Researcher: How does a binder grip a surface where small alanines and an aromatic ring lie among acidic side chains? That is the problem at this site on 5-carboxymethyl-2-hydroxymuconate isomerase from Roseobacteraceae.

The target is: MPHLTLEHSAPLAESHDLQALCQALFDSLAALPEVPNPSSLKIRTIPCPVWVIGSEPSSFVHGTLLALPGRTDAQKAAMTAAVISTLSEFLPDVGSLSVNFGVLDAAYDKRTL

The starting minibinder is: ASERSRRQREEYLAYAPQSLRRARSYLRKYRYYAAHGGNPGMIRSYRRAVPFYRRLARAYRQYYREQLAADAADDGGGHHHHDLD

Predicted starting complex, target first:
Amino acid sequence: MPHLTLEHSAPLAESHDLQALCQALFDSLAALPEVPNPSSLKIRTIPCPVWVIGSEPSSFVHGTLLALPGRTDAQKAAMTAAVISTLSEFLPDVGSLSVNFGVLDAAYDKRTL
Amino acid sequence: ASERSRRQREEYLAYAPQSLRRARSYLRKYRYYAAHGGNPGMIRSYRRAVPFYRRLARAYRQYYREQLAADAADDGGGHHHHDLD
Repeated sequence: MPHLTLEHSAPLAESHDLQALCQALFDSLAALPEVPNPSSLKIRTIPCPVWVIGSEPSSFVHGTLLALPGRTDAQKAAMTAAVISTLSEFLPDVGSLSVNFGVLDAAYDKRTL
Repeated sequence: ASERSRRQREEYLAYAPQSLRRARSYLRKYRYYAAHGGNPGMIRSYRRAVPFYRRLARAYRQYYREQLAADAADDGGGHHHHDLD
């Protein structure tokens, strides 16, 4: 049930097709054996109209990738590597790109139509 | 027992042509905006998407071949445990 949230400096939405970026991230993750149920992937962006980072250029994307327990460290690393590789390819001029893996509580519920 | 593995193979097989269709769609977008003008960052994103999705299609085909070979070896070698996946 992976969720990927991309927090980013707000101007990125005016200079890049973020819908296309989310689709590329979806497809990159769906290609991984570590994501056996790609239909459960959910990817979104959150623009940050106010930000400070300690480096130049002053722009960023930070991904938070949340998934249920059960993956090894190597499997988690494969997933974050796919995310950072896709971000790097599509956003070569963004000053900071990062992604972290968080484990969801086993008390996780969903409903899908 | 091997129904899960068969379903996974079928998914990989379906995703490869889907990725190629996306590559073609992004090539059309790139050509349109390059000819008519558009945001340079968006044009660059569309141009980069083409080789990206072509690589992804190859990855899905490789996963299909690997899963097929693993399932064939499992059937021929006498599977000594069922997967915990």

Modeller: It has to cover the nonpolar patches while giving nearby polar groups partners or access to water. All structures and changes in binding here come from prediction, not measurement. Each variant is compared with the reference, the best design so far.

Researcher: What does M42A do in the binder's second helix?

Modeller: It is expected to hurt badly. M42 rests against target H16 and D17, and the alanine variant has no reliable placement. A methyl group is probably too short to cover that surface.

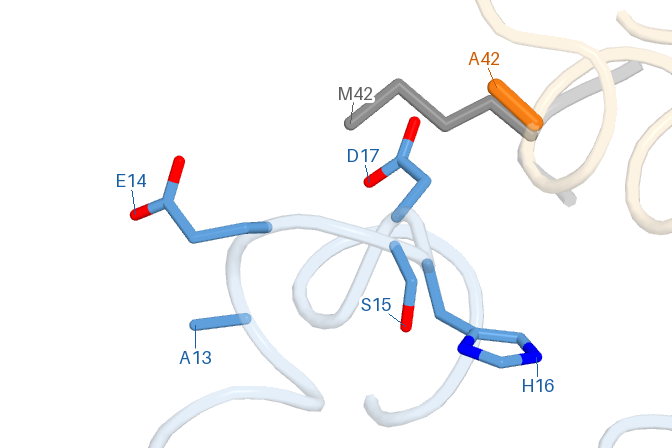
M42A overlaid on the reference pose near target H16 and D17, with the old side chain gray, the new one orange and target residues blue. Dashes in these pictures mark polar contacts in a single prediction; the text counts only contacts that most of the models share.

Researcher: And G41Y, next door?

Modeller: That is predicted to be very damaging. G41 only grazes target S15 and H16, and with tyrosine the binding geometry becomes uncertain. There may be no room for a ring.

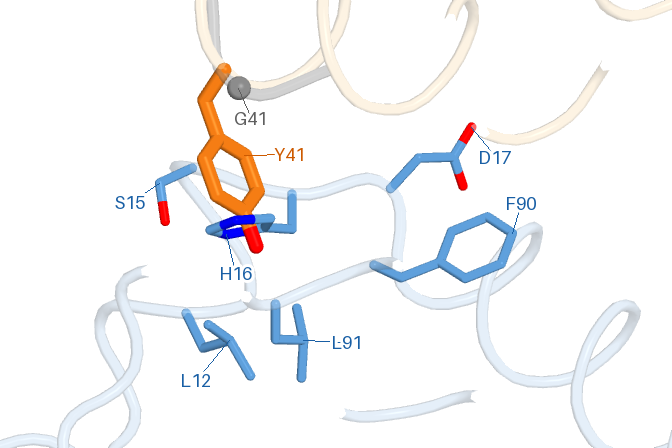
G41Y superimposed on the reference pose, beside target S15 and H16.

Researcher: What about reversing a charge with R48E?

Modeller: Severe damage is predicted. R48, on the second helix, hydrogen-bonds to the backbone of target E89 and lies against P92. The variant cannot be placed confidently, but glutamate could not donate that bond and might be repelled by the acidic surroundings.

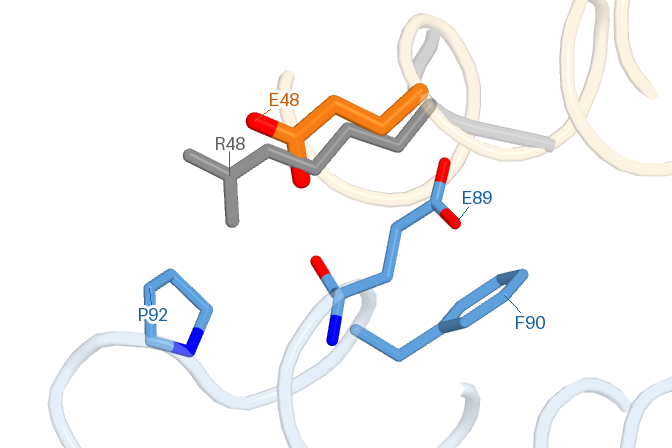
R48E laid onto the reference pose, with target E89, F90 and P92.

Researcher: How does Y53R fare, further along that helix?

Modeller: It is expected to hurt greatly. Y53 hydrogen-bonds to the target backbone at Q23 and A24, and both touches and hydrogen-bonds to target D27. No dependable arrangement emerges with arginine, suggesting that positive charge cannot replace the fit of a ring and hydroxyl.

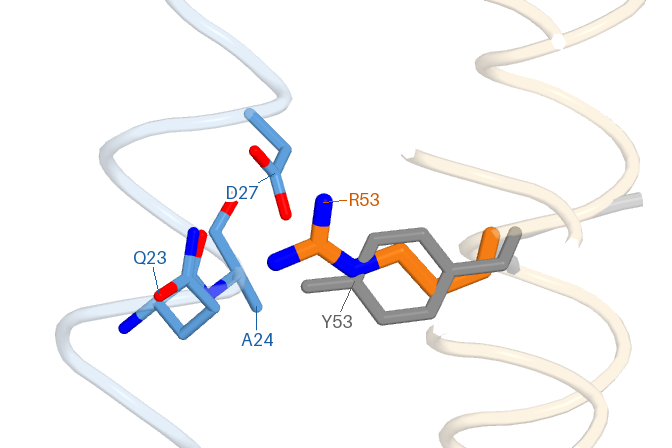
Y53R overlaid on the reference pose, facing target Q23, A24 and D27.

Researcher: And exchanging rings with F52H?

Modeller: The exchange is predicted to be damaging. F52 nestles among target A24, T86, E89 and F90. Histidine leaves the docking unresolved, and is probably too polar for this patch.

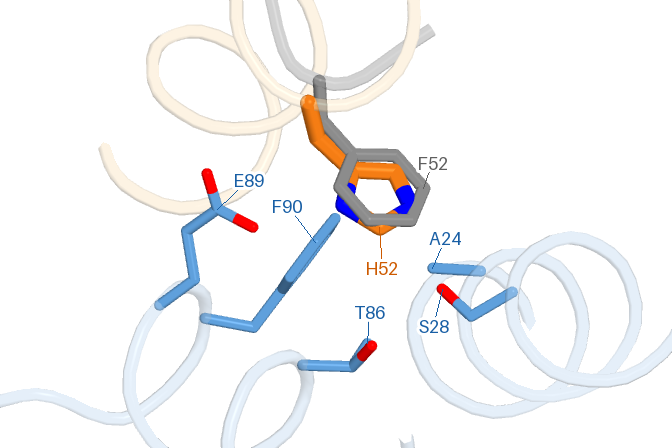
F52H among target A24, T86, E89 and F90.

Researcher: What happens with R22Q in the first helix?

Modeller: It is predicted to be tolerated, with little change. R22 contacts target Q23 and forms a salt bridge with D27, while glutamine merely brushes both. Binder R48 and Y53 lose bonds to the target backbone, but S45 gains one to target F90. The salt bridge seems dispensable here.

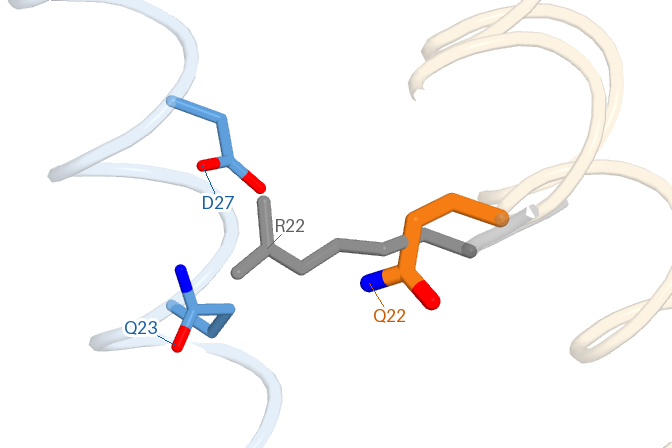
R22Q beside target Q23 and D27.

Researcher: And Y26D, a turn along?

Modeller: This one is expected to hurt. Y26 covers target A20, whereas the aspartate variant finds no convincing position. A short, charged side chain is plausibly a poor partner for alanine's methyl group.

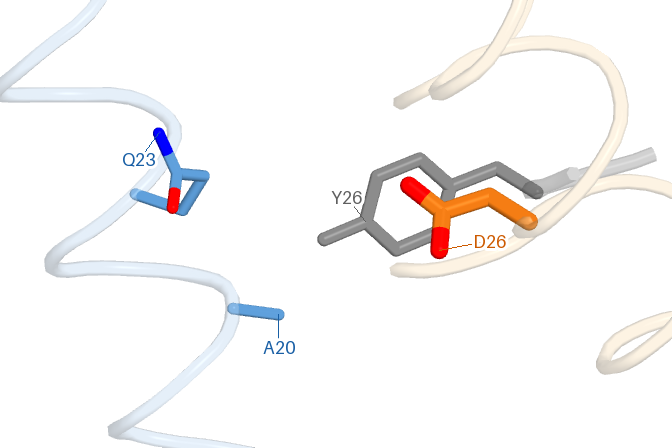
Y26D with target A20 and Q23.

Researcher: What does shortening an acid with E11D do?

Modeller: Essentially no change is predicted. E11, on the first helix, skims target P36 and P38, and aspartate makes no lasting contact. Binder R48 and Y53 again lose bonds to the target backbone, apparently at little cost.

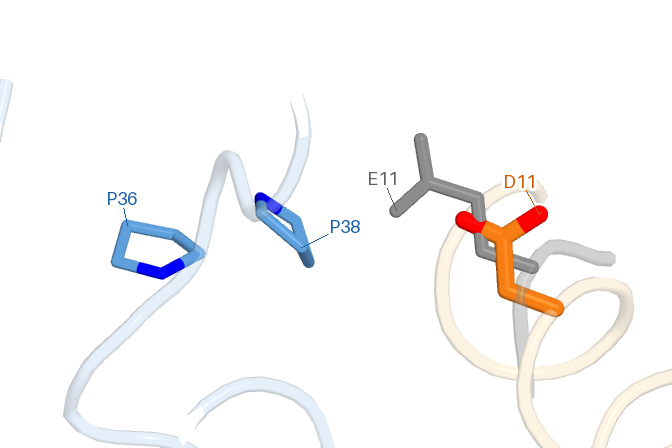
E11D near target P36 and P38.

Researcher: How about M42R?

Modeller: Arginine is predicted to be damaging. Methionine's packing against target H16 and D17 gives way to an uncertain complex. Taken with alanine, this suggests that the position needs both reach and nonpolar character.

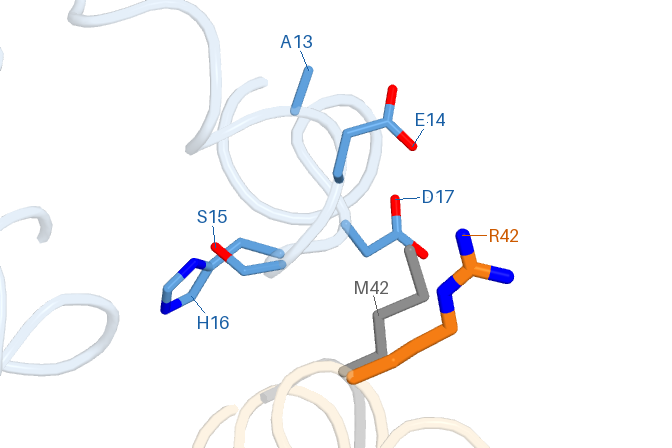
M42R superimposed on the reference pose, by target H16 and D17.

Researcher: What if Y26W and S45A come together?

Modeller: The pair is expected to hurt substantially. In the reference, Y26 meets target A20 and S45 lightly touches target H16 and F90. The variant has no trustworthy pose, so the larger ring, the missing hydroxyl or both could be responsible.

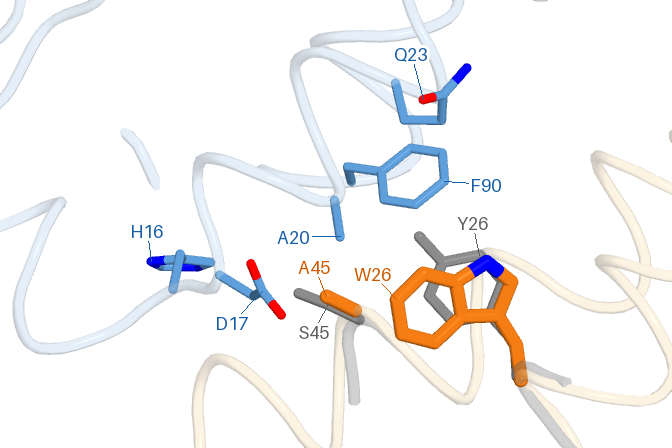
Y26W and S45A laid onto the reference pose, with target H16, A20 and F90.

Researcher: And K29L with Y60A, one on each helix?

Modeller: Together they are predicted to be highly damaging. K29 has no stable target contact, while Y60 hydrogen-bonds to the target backbone at D27 and A31 and covers A30 and A31. Losing that cover is a plausible cause, but the variant's placement is unclear and neither edit is isolated.

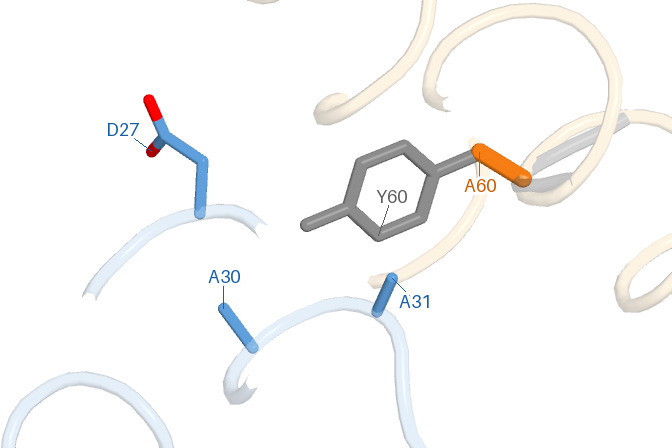
Y60A overlaid on the reference pose, near target D27, A30 and A31.

Researcher: What does R44N do, early in the second helix?

Modeller: It is predicted to be neutral, so the starting design remains the reference. A glancing contact with target D93 becomes one with P92. Binder Y53 and Y60 shed some contact, with little apparent effect.

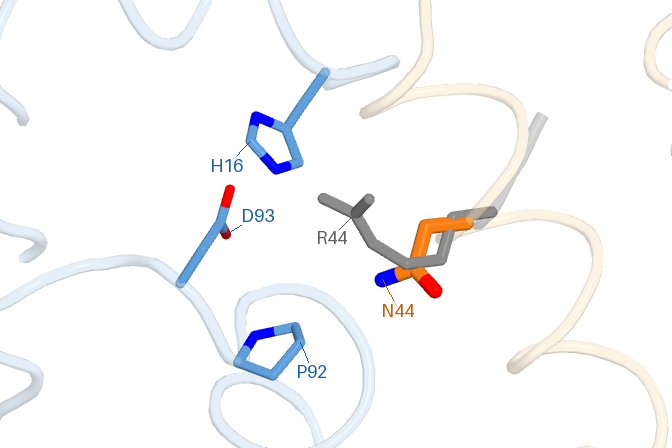
R44N beside target P92 and D93.

Researcher: And Q8R, early in the first helix?

Modeller: Q8R is expected to help. Glutamine hardly reaches target P36, whereas arginine lies against target P38 and hydrogen-bonds to the backbone of A30, L32 and V35. Its long side chain and guanidinium donors probably suit those carbonyls, outweighing contacts lost by binder R48, Y53 and Y60. This variant becomes the reference.

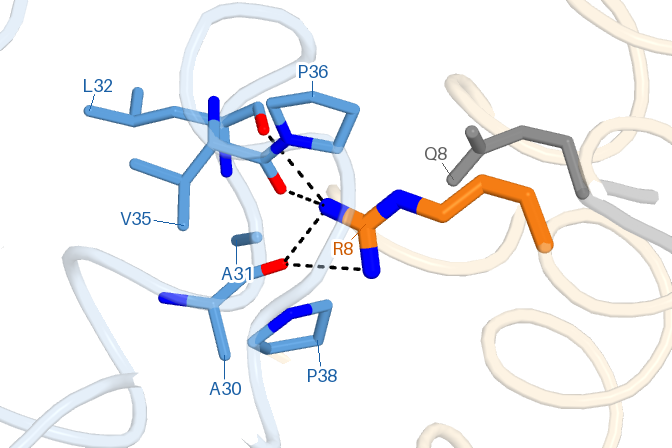
Q8R with target A30, L32, V35 and P38.

Researcher: What comes of adding R47K and Y60I?

Modeller: The combination is predicted to be advantageous, and both edits carry forward. Binder position 47 has no persistent target contact either way. I60 keeps the packing against target A31 but gives up tyrosine's bond to the D27 backbone. Binder Y15 gains contact with target A30 and P38, and binder F52 with target E89, while R8 loses its bonds to the target backbone. Better packing may explain the gain, though neither edit can take sole credit.

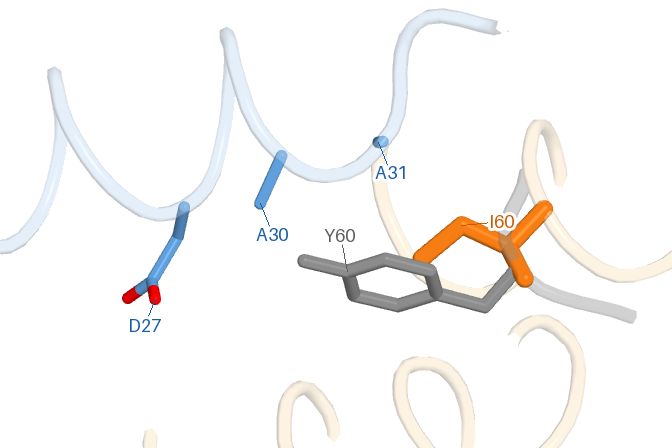
Y60I facing target D27, A30 and A31.

Researcher: And the isomer swap I60L?

Modeller: It is predicted to be tolerated, without benefit, so I60 stays. Either side chain rests on target A31. Binder R8 recovers its hydrogen bonds while Y15 and L56 lose packing, possibly an even trade.

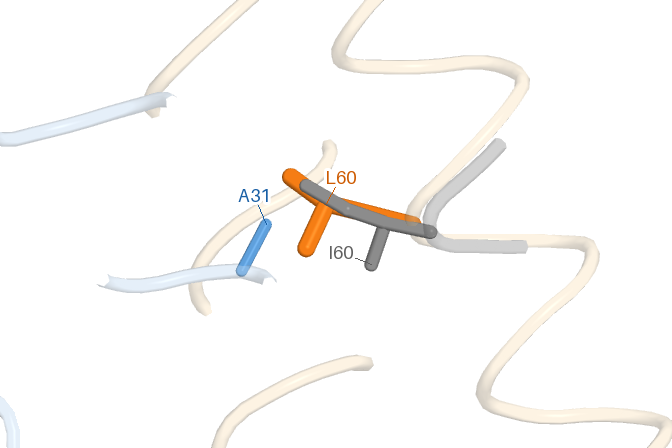
I60L beside target A31.

Researcher: What about N39P, in the loop between the helices?

Modeller: Proline is expected to help greatly, and it joins the reference. Asparagine's hydrogen bond to the backbone of target E14 is replaced by packing against S15. Binder M42 gains a backbone-to-backbone bond with target S15, S45 bonds to the backbone of target F90, and R48 leans on target E89. Proline's rigid ring may hold the loop in a shape that seats the second helix better.

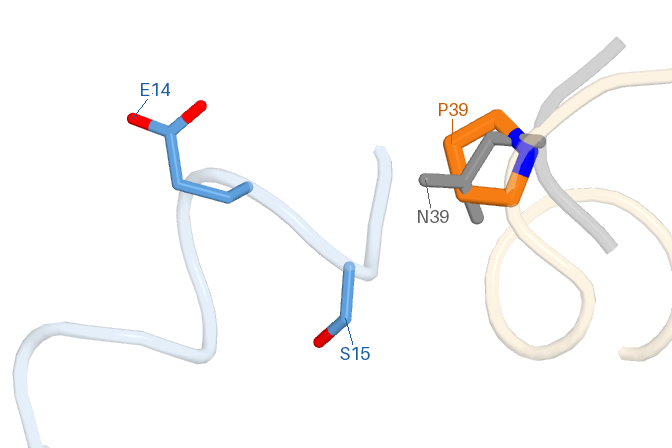
N39P next to target E14 and S15.

Researcher: How does F52D fare in that design?

Modeller: It is predicted to be severely damaging. The ring that contacts target A24, T86, E89 and F90 is gone, and no clear binding mode remains. As with histidine, polarity seems unwelcome, and target E89 may also repel the acid.

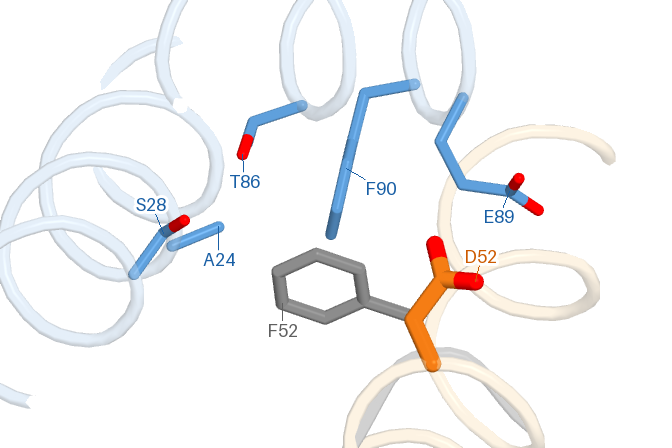
F52D superimposed on the reference pose, among target A24, T86, E89 and F90.

Researcher: And Y53N?

Modeller: That edit is expected to hurt a great deal. Here Y53 lies against target A24 and D27, hydrogen-bonding to D27 and the A24 backbone. The variant's position is uncertain. Asparagine, like arginine, can form hydrogen bonds, so tyrosine's shape probably matters too.

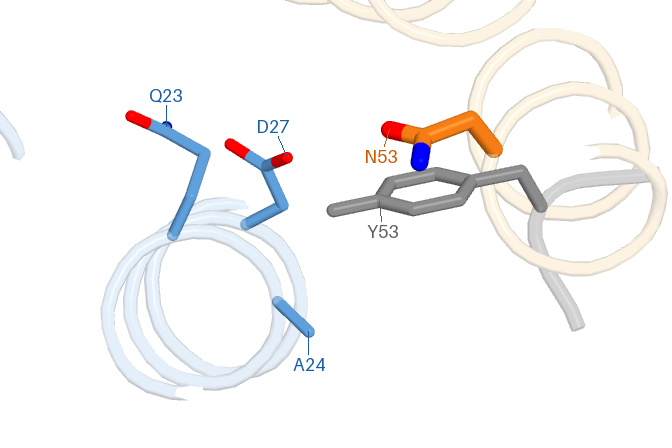
Y53N laid onto the reference pose, with target Q23, A24 and D27.

Researcher: Which design is best overall?

Modeller: The one carrying Q8R, N39P, R47K and Y60I. It is predicted to bind far better than the start, with a confidently modelled interface.

Its sequence is: ASERSRRRREEYLAYAPQSLRRARSYLRKYRYYAAHGGPPGMIRSYKRAVPFYRRLARAIRQYYREQLAADAADDGGGHHHHDLD

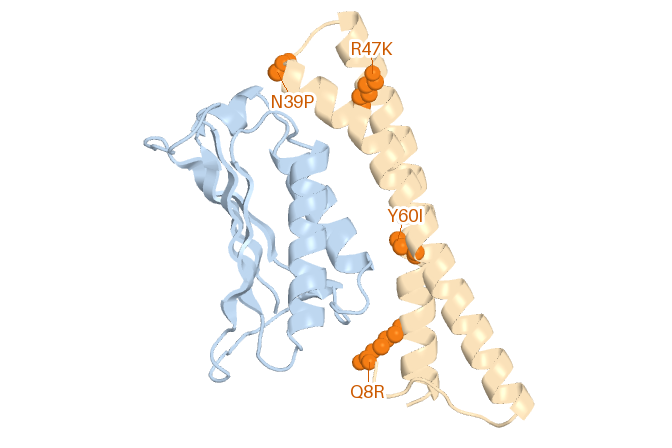
The whole final complex, with the target pale blue, the binder pale orange and side chains that differ from the start as orange spheres.

Researcher: So what does this target want from a binder?

Modeller: The predictions favor a second helix with nonpolar reach at M42, a hydrophobic ring at F52 and a hydrogen-bonding ring at Y53, supported by Y26 from the first helix over target A20. They favor a positive hydrogen-bond donor at binder position 48, facing target E89, and proline at 39 in the loop. Arginine is preferred to glutamine at binder position 8, although its bonds do not persist in the best design. Isoleucine and leucine serve about equally at 60, over target A31, and binder positions 11, 22 and 44 allow some latitude.

They argue against a bulky ring at binder position 41, acids at 26, 48 or 52, and histidine at 52. They also disfavor shortening M42 or Y53, or replacing either with arginine: even beside the target's acids, fit appears to matter more than opposite charge.